# Design review: a nanobody against a Parachela globin

The target is a globin domain-containing protein from Parachela.

Target sequence: MGSKPSKSSSKSKEKNNTKSTADTNNQLPQQAAPAIDPRFPLTARDKFSLVKSWKTFSRNLESAGKEMLLKLFIEHPDMKDLFPKFKAKTPDQLRNDESFEEAALAHITPYDQAVQDSDNVDILLTNLKRVGRQHKTVPGFQESYFERMEKCLVFALQTTLADAYTENMERIYKIWISWTTEKIREGFRE

Starting nanobody, numbered sequentially along the chain: QVQLVETGGGLVQAGGSLRLSCVASGGTFIIIKMGWFRQAPGKERDFVAGIIWANGKTYYQDSVKGRFTISRDNAKNTVYLQMNSLKPEDTAVYYCKAGLFIIGDELEPEQVWGRGTLVTVSS

In silico complex, binder last:
Amino acid sequence: MGSKPSKSSSKSKEKNNTKSTADTNNQLPQQAAPAIDPRFPLTARDKFSLVKSWKTFSRNLESAGKEMLLKLFIEHPDMKDLFPKFKAKTPDQLRNDESFEEAALAHITPYDQAVQDSDNVDILLTNLKRVGRQHKTVPGFQESYFERMEKCLVFALQTTLADAYTENMERIYKIWISWTTEKIREGFRE
Amino acid sequence: QVQLVETGGGLVQAGGSLRLSCVASGGTFIIIKMGWFRQAPGKERDFVAGIIWANGKTYYQDSVKGRFTISRDNAKNTVYLQMNSLKPEDTAVYYCKAGLFIIGDELEPEQVWGRGTLVTVSS
């Protein structure tokens, strides 16, 4: 019984093109949310949950990025050697290091941009593949290292969201992160 | 190859306002952070204000909070510093600083400084 006039959400008044043809009853039509691009790995409902949860997570993006990159260095000390400026510094020194914050921001920003671009999959794919291509020039970098970063992002999400990192959000994030990582890896292979 | 160019410095009376601009150009890069530092004669270079490029989050030294506003124009690779209620102790050379990736470089950002622009606040 969905007869409540959810009128506020059923009338698109934006200047953007609408997909619906105005050919039905003058009643409030059942305007579905715009169709999700079939290349995107989530349903419209799960994408909405992702965007909302990510907004909370990214309130302090620099801290989120630092937690991700520190986790990477702790779990994979050999990855730290890919960062000449950081390899001789302790975790406490890194937490207060401006260059480390900038590196952390740079490494989490592609995921943040990917959430922002979730309604434009052409741009999303272009940007994710570019991230992958950019790593081809890093001496000693291997494609499998992208999975290491993926796990560190999951850790940062768990730590920052705490109780809001529910079983349902974990399912959504793991699908999205795995897909995102594969697109980065596709760019790396190109 | 990447350069930062500051403009907008000058002489102003106490209580006045100035707006500084800094444009990043030269090459292909991704801006991570930009900010302003200042150096008074005989003193070390001190942080004034900064902005995280991705989300626009701003930071200020306590002594300028409420008087100075940092902002950015993504399309122009430009950061601004609006300085209001200027005081003689704000007299300094103001430097723009950017943390950025130069496309094709390593996993670490590069730090780039501008040449500075002089701000003089007379009493």
């Amino acid at each position: 019984m969905g007869s409540k006039p959810s009128k506020s959400s059923s009338k698109s008044k934006e200047k953007n093109n609408t997909k619906s043809t105005a050919d039905t009853n003058n009643q409030l039509p059942q305007q579905a949310a715009p169709a999700i691009d079939p290349r995107f790995p989530l349903t419209a409902r799960d994408k909405f949950s992702l965007v909302k949860s990510w907004k909370t997570f990214s309130r302090n993006l620099e801290s989120a990025g630092k937690e991700m990159l520190l986790k990477l260095f702790i779990e994979h000390p050999d990855m730290k050697d890919l960062f000449p400026k950081f390899k001789a510094k302790t975790p406490d020194q890194l937490r207060n290091d401006e260059s480390f914050e900038e590196a952390a921001l740079a490494h989490i920003t592609p995921y943040d941009q990917a959430v922002q671009d979730s309604d434009n999959v052409d741009i999303l794919l272009t940007n994710l593949k570019r991230v992958g291509r950019q790593h081809k020039t890093v001496p000693g970098f291997q494609e499998s290292y992208f999975e290491r970063m993926e796990k560190c992002l999951v850790f940062a999400l768990q730590t920052t969201l705490a109780d809001a990192y529910t079983e349902n959000m974990e399912r959504i994030y793991k699908i999205w992160i795995s897909w995102t990582t594969e697109k980065i890896r596709e760019g790396f292979r190109e | 190859q990447v350069q930062l160019v500051e403009t907008g410095g000058g002489l102003v009376q106490a209580g006045g306002s100035l707006r500084l601009s800094c444009v990043a150009s030269g090459g292909t890069f991704i801006i991570i952070k930009m900010g302003w530092f200042r150096q008074a004669p005989g003193k070390e270079r001190d942080f004034v204000a900064g902005i995280i490029w991705a989300n626009g989050k701003t930071y200020y030294q306590d002594s300028v909070k409420g008087r100075f506003t940092i902002s950015r124009d993504n399309a122009k690779n430009t950061v601004y510093l609006q300085m209001n209620s200027l005081k003689p102790e704000d007299t300094a050379v103001y430097y723009c600083k950017a943390g950025l990736f130069i496309i094709g470089d390593e996993l670490e950002p590069e730090q780039v400084w501008g040449r500075g622009t002089l701000v003089t606040v007379s009493s």

All structures and binding effects described here come from computation, not from measurement.

## CDR3 and the helix around the target's Glu102

The first variant gives the binder asparagine in place of Lys33, tyrosine in place of Gly99 and tyrosine in place of Pro109. Lys33 forms a salt bridge with the target's Glu101, Gly99 grazes its Glu102, and Pro109 rests on its Glu102 and Ala103 while making a backbone hydrogen bond to its Lys85. Together the swaps are expected to reduce affinity sharply, so the starting design stays the parent. The model finds no reliable pose. Lost charge pairing and crowding by two large rings are both plausible causes.

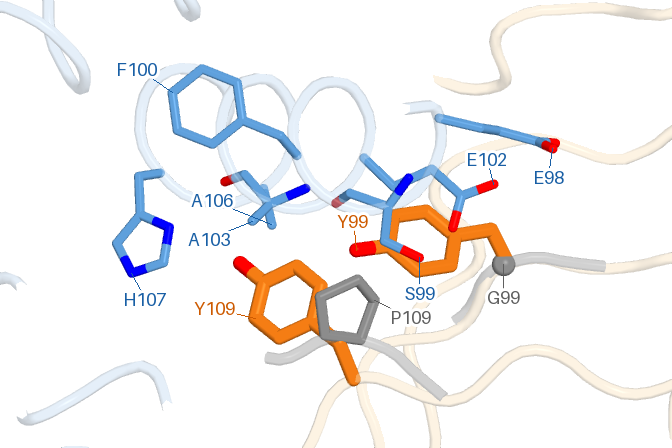
Tyrosines in place of Pro109 and Gly99, overlaid on the parent's pose near the target's Glu102, Ala103 and Ala106, with old side chains gray, new ones orange and target residues blue. Dashes in these pictures mark polar contacts in a single prediction; some don't hold up in repeat predictions, and the text doesn't count them.

Next come methionine in place of Pro109 and tyrosine in place of Gln111, binder residues that meet the target's Glu102 by packing and by a hydrogen bond, respectively. The pair is predicted to destabilize the complex and is dropped. Its pose is uncertain, though giving up the hydrogen bond or proline's rigidity could matter.

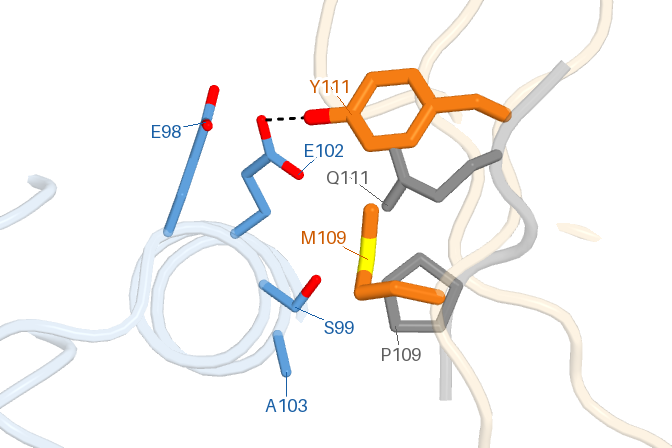
Methionine in place of Pro109 and tyrosine in place of Gln111, beside the target's Glu98, Ser99, Glu102 and Ala103.

Threonine in place of Gly99 adds a side chain where the binder only brushes the target's Glu102. This variant is much more likely to bind, by the model, and becomes the parent. Thr99 lies against that glutamate and hydrogen-bonds to it. The pose shifts: the binder's Ile30 reaches the target's Thr109, Lys33 pairs with its Glu102, and Asn55 bonds to its Ser58 backbone, while Pro109 loses its backbone bond. The benefit may owe as much to this reseating as to the hydroxyl itself.

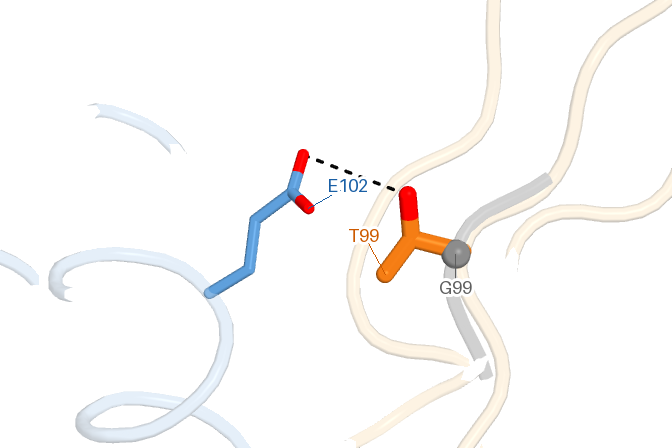
Threonine in place of Gly99 beside the target's Glu102, with the old binder overlaid on the new pose.

## Contacts across the three loops

Another variant combines asparagine in place of Thr28, glutamine in place of Asn55 and proline in place of Asp105. In the parent, Thr28 leans on the target's Arg130, Asn55 bonds to its Glu62 and the backbone of its Ser58 and Arg59, and Asp105 skims its Thr137 to Pro139. Affinity is expected to fall, and the parent stands. Gln55 reaches the target's Leu61 and Asp112 and Pro105 meets its Pro139, but Asn28 has no lasting partner. The pose also moves, costing the binder's Lys33 a salt bridge and Lys57 a hydrogen bond, which may outweigh the gains.

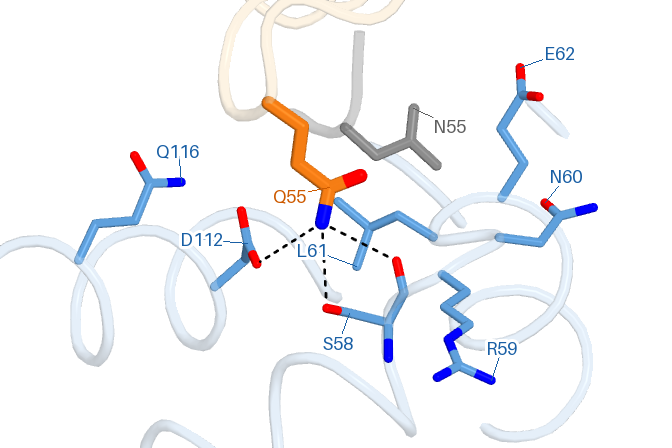
Glutamine in place of Asn55, with the target's Ser58 to Glu62 and Asp112.

Valine in place of Pro109 changes a binder residue now seated on the target's Glu102, Ala103 and Ala106. The swap is predicted to destabilize the complex greatly and is not kept. Val109 regains the backbone bond to the target's Lys85 but leaves its Ala106, and in the shifted pose the binder's Ile30 and Lys33 lose contacts. Proline's ring probably holds CDR3 in a shape that serves the wider interface.

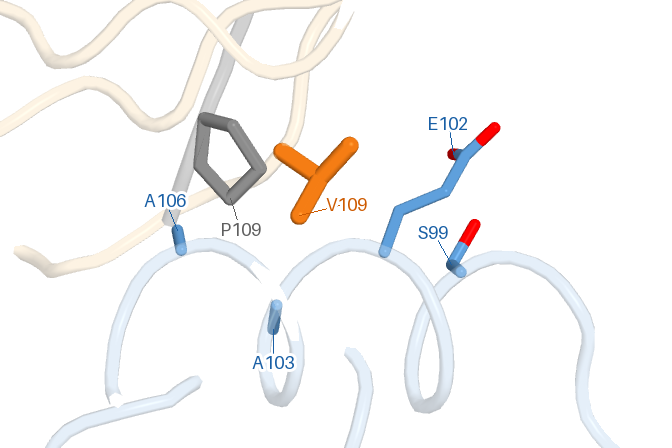
Valine in place of Pro109, near the target's Glu102, Ala103 and Ala106.

In CDR1, asparagine in place of Thr28 is paired with valine in place of Ile32. Thr28 contacts the target's Arg130, and Ile32 its Leu105 and Ala106. By the model, this variant is far less likely to bind, and it is set aside. No dependable pose emerges, so contacts cannot show which swap is responsible.

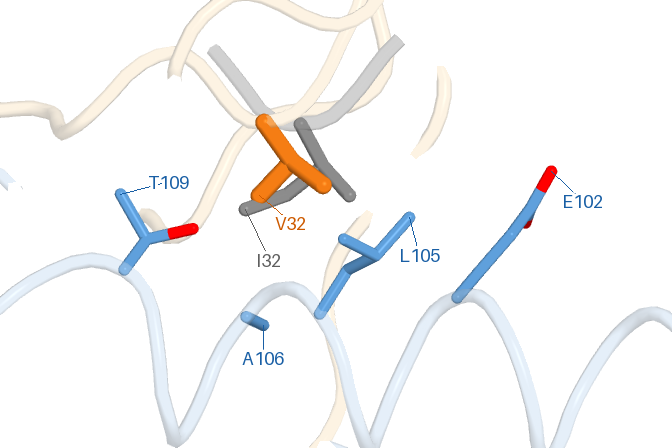
Valine in place of Ile32, facing the target's Glu102, Leu105, Ala106 and Thr109.

## The pocket at the target's Phe83 and the surface beyond

Tryptophan in place of Leu107 enlarges a binder side chain lodged among the target's Leu82, Phe83, His107 and Val138. A large drop in affinity is expected, leaving the parent unchanged. The model cannot place this variant with confidence; the double ring may be too bulky for this mostly hydrophobic pocket.

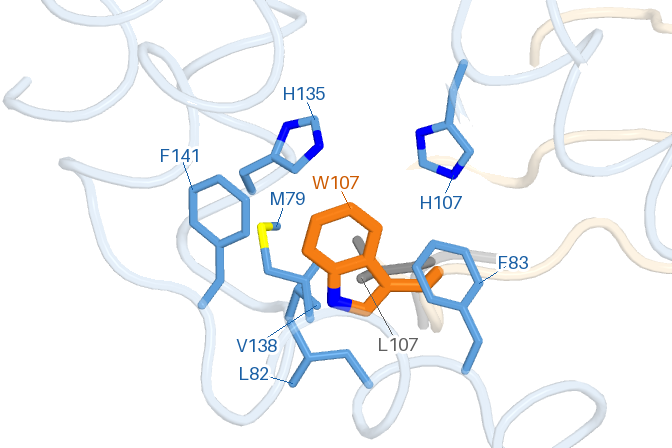
Tryptophan in place of the binder's Leu107, among the target's Leu82, Phe83, His107 and Val138.

The next variant has alanine in place of Phe101, which sits on the target's Ala106, and phenylalanine in place of Leu107 in the pocket. It is predicted to stabilize the complex greatly, and both swaps carry forward. Phe107 extends to the target's His135 and Phe141, while Ala101 touches its Ala106 and Pro110. The binder's Ile30 gains the target's Pro110, Gln113 and Asn127, although Thr99 lets go of its Glu102. Either a fuller pocket or a closer approach to the helix could explain the gain.

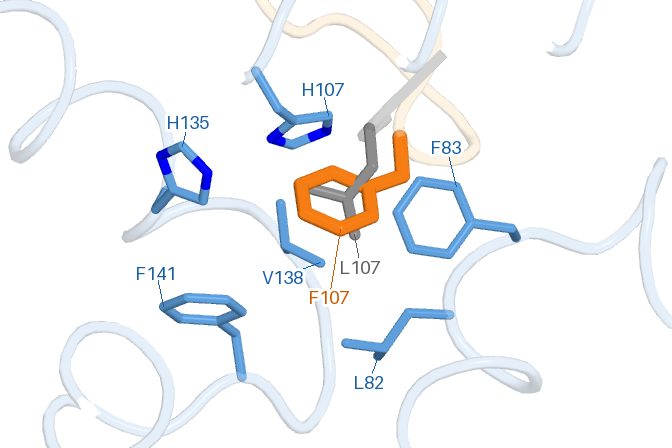
Phenylalanine in place of the binder's Leu107, with the target's Leu82, Phe83, His135 and Phe141.

Leucine in place of Ile32 then accompanies aspartate in place of Asn55. The binder's Ile32 lies along the target's Glu102, Leu105, Ala106 and Thr109, and Asn55 bonds to its Ser58, Arg59 and Glu62. Binding becomes much less likely, by the model, and the parent is retained. There is no trustworthy pose to inspect, but aspartate lacks the amide's hydrogen-bond donor and may repel the target's Glu62. Leucine's different branching could also fit poorly.

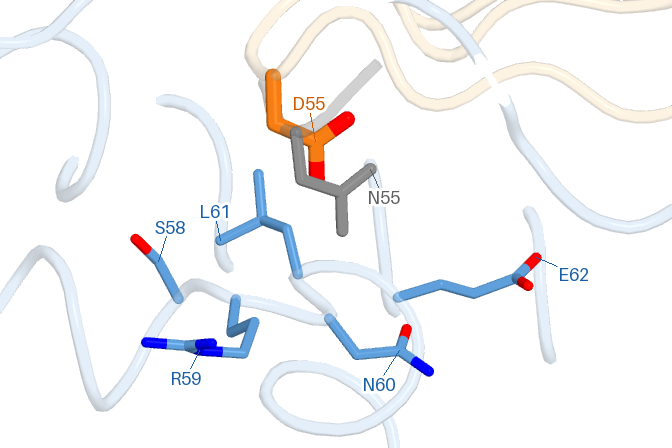
Aspartate in place of Asn55, beside the target's Ser58, Arg59, Asn60 and Glu62.

Leucine in place of Phe107 removes the binder's ring from the pocket, where it reaches the target's His135 and Phe141. Predicted affinity is essentially unchanged, and the parent keeps phenylalanine. Leu107 touches only the target's Leu82, Phe83 and Val138, which appears sufficient. Since this variant isolates Ala101, the earlier gain probably comes mainly from removing the bulk of the binder's Phe101.

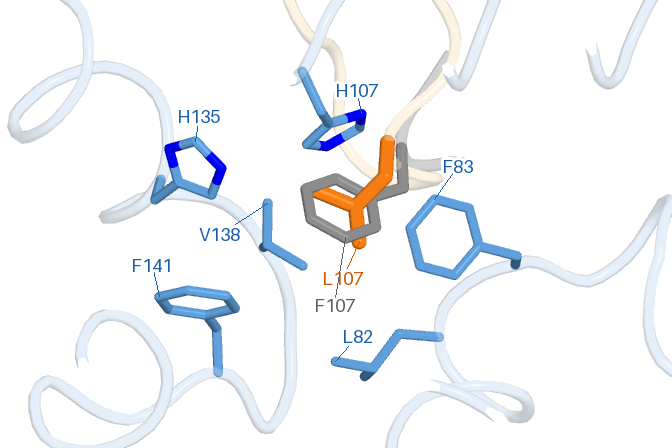
Leucine in place of the binder's Phe107, among the target's Leu82, Phe83, Val138 and Phe141.

Three binder swaps follow: valine in place of Ile32, proline in place of Asp105 and methionine in place of Phe107. Ile32 lines the helix around the target's Leu105, Asp105 has no consistent partner, and Phe107 fills the pocket. The combination is expected to enhance affinity and becomes the parent. Met107 keeps all the ring's pocket partners, Val32 retains the target's Leu105, Ala106 and Thr109, and Pro105 only skirts the target. A flexible pocket residue or a stiffer loop may help, but the contacts single out no swap.

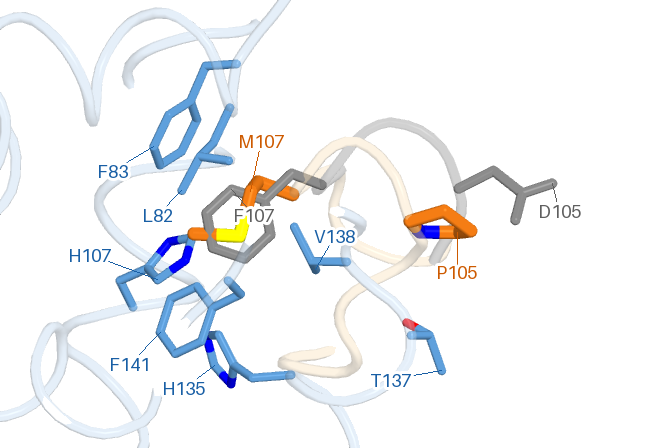
Methionine in place of Phe107 and proline in place of Asp105, near the target's Phe83, His135, Thr137 and Val138.

## CDR1 and the pocket

Threonine in place of Ile31 alters a binder residue in only glancing contact with the target's Thr109. The complex is predicted to be about as stable as before, and the swap is not adopted. Thr31 is just as peripheral, which likely explains the tolerance.

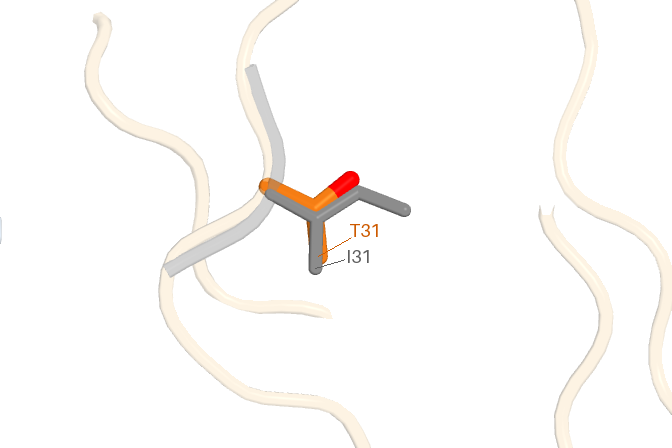
Threonine in place of Ile31, with no target residue near enough to draw.

A further variant carries arginine in place of Ile30, isoleucine in place of Val32 and leucine in place of Met107. The binder's Ile30 spans the target's Thr109, Pro110, Gln113 and Asn127, while Val32 lines the helix and Met107 occupies the pocket. These swaps are expected to reduce affinity and are discarded. Arg30 hydrogen-bonds to the target's Thr109 but abandons its Gln113 and Asn127; Ile32 loses the target's Thr109, and Leu107 its Phe141. Thinner packing overall is a likely cause.

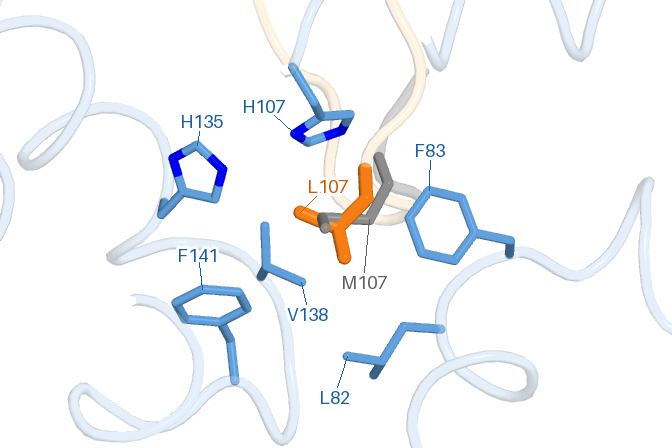
Leucine in place of the binder's Met107, with the target's Leu82, Phe83, His107 and Phe141.

Histidine in place of Leu100 comes with glycine in place of Met107. The binder's Leu100 hardly reaches the target's Ala106, whereas Met107 contacts the pocket throughout. The model rates this variant less likely to bind, so the parent stays. His100 finds no steady partner and Gly107 merely grazes the pocket, suggesting that the emptied space is the main cost, though neither swap is tested alone.

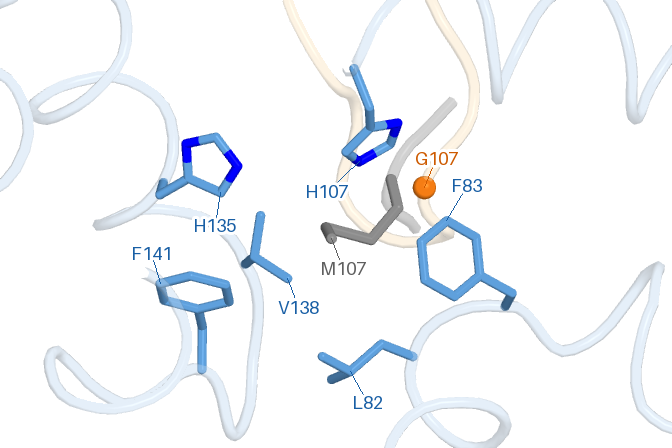
Glycine in place of the binder's Met107, amid the target's Leu82, Phe83, His107 and Val138.

## CDR2 and the target's Glu62

Here the binder takes alanine in place of Val32, arginine in place of Lys57 and phenylalanine in place of Tyr59. Val32 touches the target's Leu105, Ala106 and Thr109, Lys57 bonds to its Asn60 and pairs with its Glu62, and Tyr59 brushes its Glu62 and Glu101. Little change in affinity is expected, and the parent remains. Arg57 preserves lysine's interactions and adds a bond to the target's Arg59 backbone, Ala32 keeps only its Leu105, and Phe59 stays marginal. The swaps may each be neutral, or may offset one another.

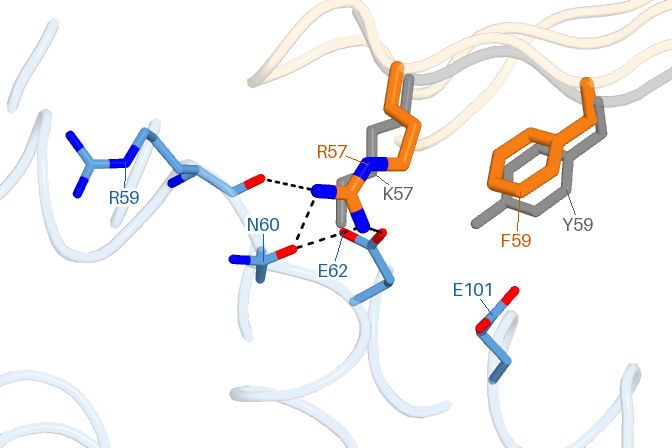
Arginine in place of Lys57 and phenylalanine in place of Tyr59, near the target's Arg59, Asn60, Glu62 and Glu101.

## The whole interface

The best design carries Val32, Thr99, Ala101, Pro105 and Met107. It has a confidently modelled interface and is predicted to be far more likely to bind than the starting nanobody.

Final sequence: QVQLVETGGGLVQAGGSLRLSCVASGGTFIIVKMGWFRQAPGKERDFVAGIIWANGKTYYQDSVKGRFTISRDNAKNTVYLQMNSLKPEDTAVYYCKATLAIIGPEMEPEQVWGRGTLVTVSS

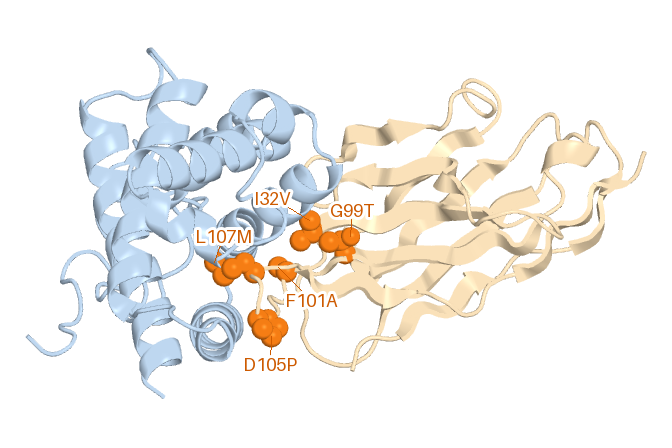
The final complex, with the target pale blue, the binder pale orange and side chains that differ from the start as orange spheres.

The predictions favor a compact binder surface against the target's helix from Glu102 to Gln113: isoleucine at binder position 30, valine or isoleucine at 32, alanine at 101 and proline at 109. Threonine is favored over glycine at 99, although its direct contact does not persist. The pocket around the target's Phe83 accepts methionine, phenylalanine or leucine at binder position 107.

The target's acidic residues appear to want positive charges and hydrogen-bond donors, supplied by the binder's Lys33 and Gln111 at the target's Glu102, and by Asn55 and a basic residue at 57 at its Glu62. On the binder, the predictions argue most clearly against tryptophan at 107 and valine at 109. Combined swaps also cast doubt on glycine at 107, arginine at 30, asparagine at 28 and replacing Asn55.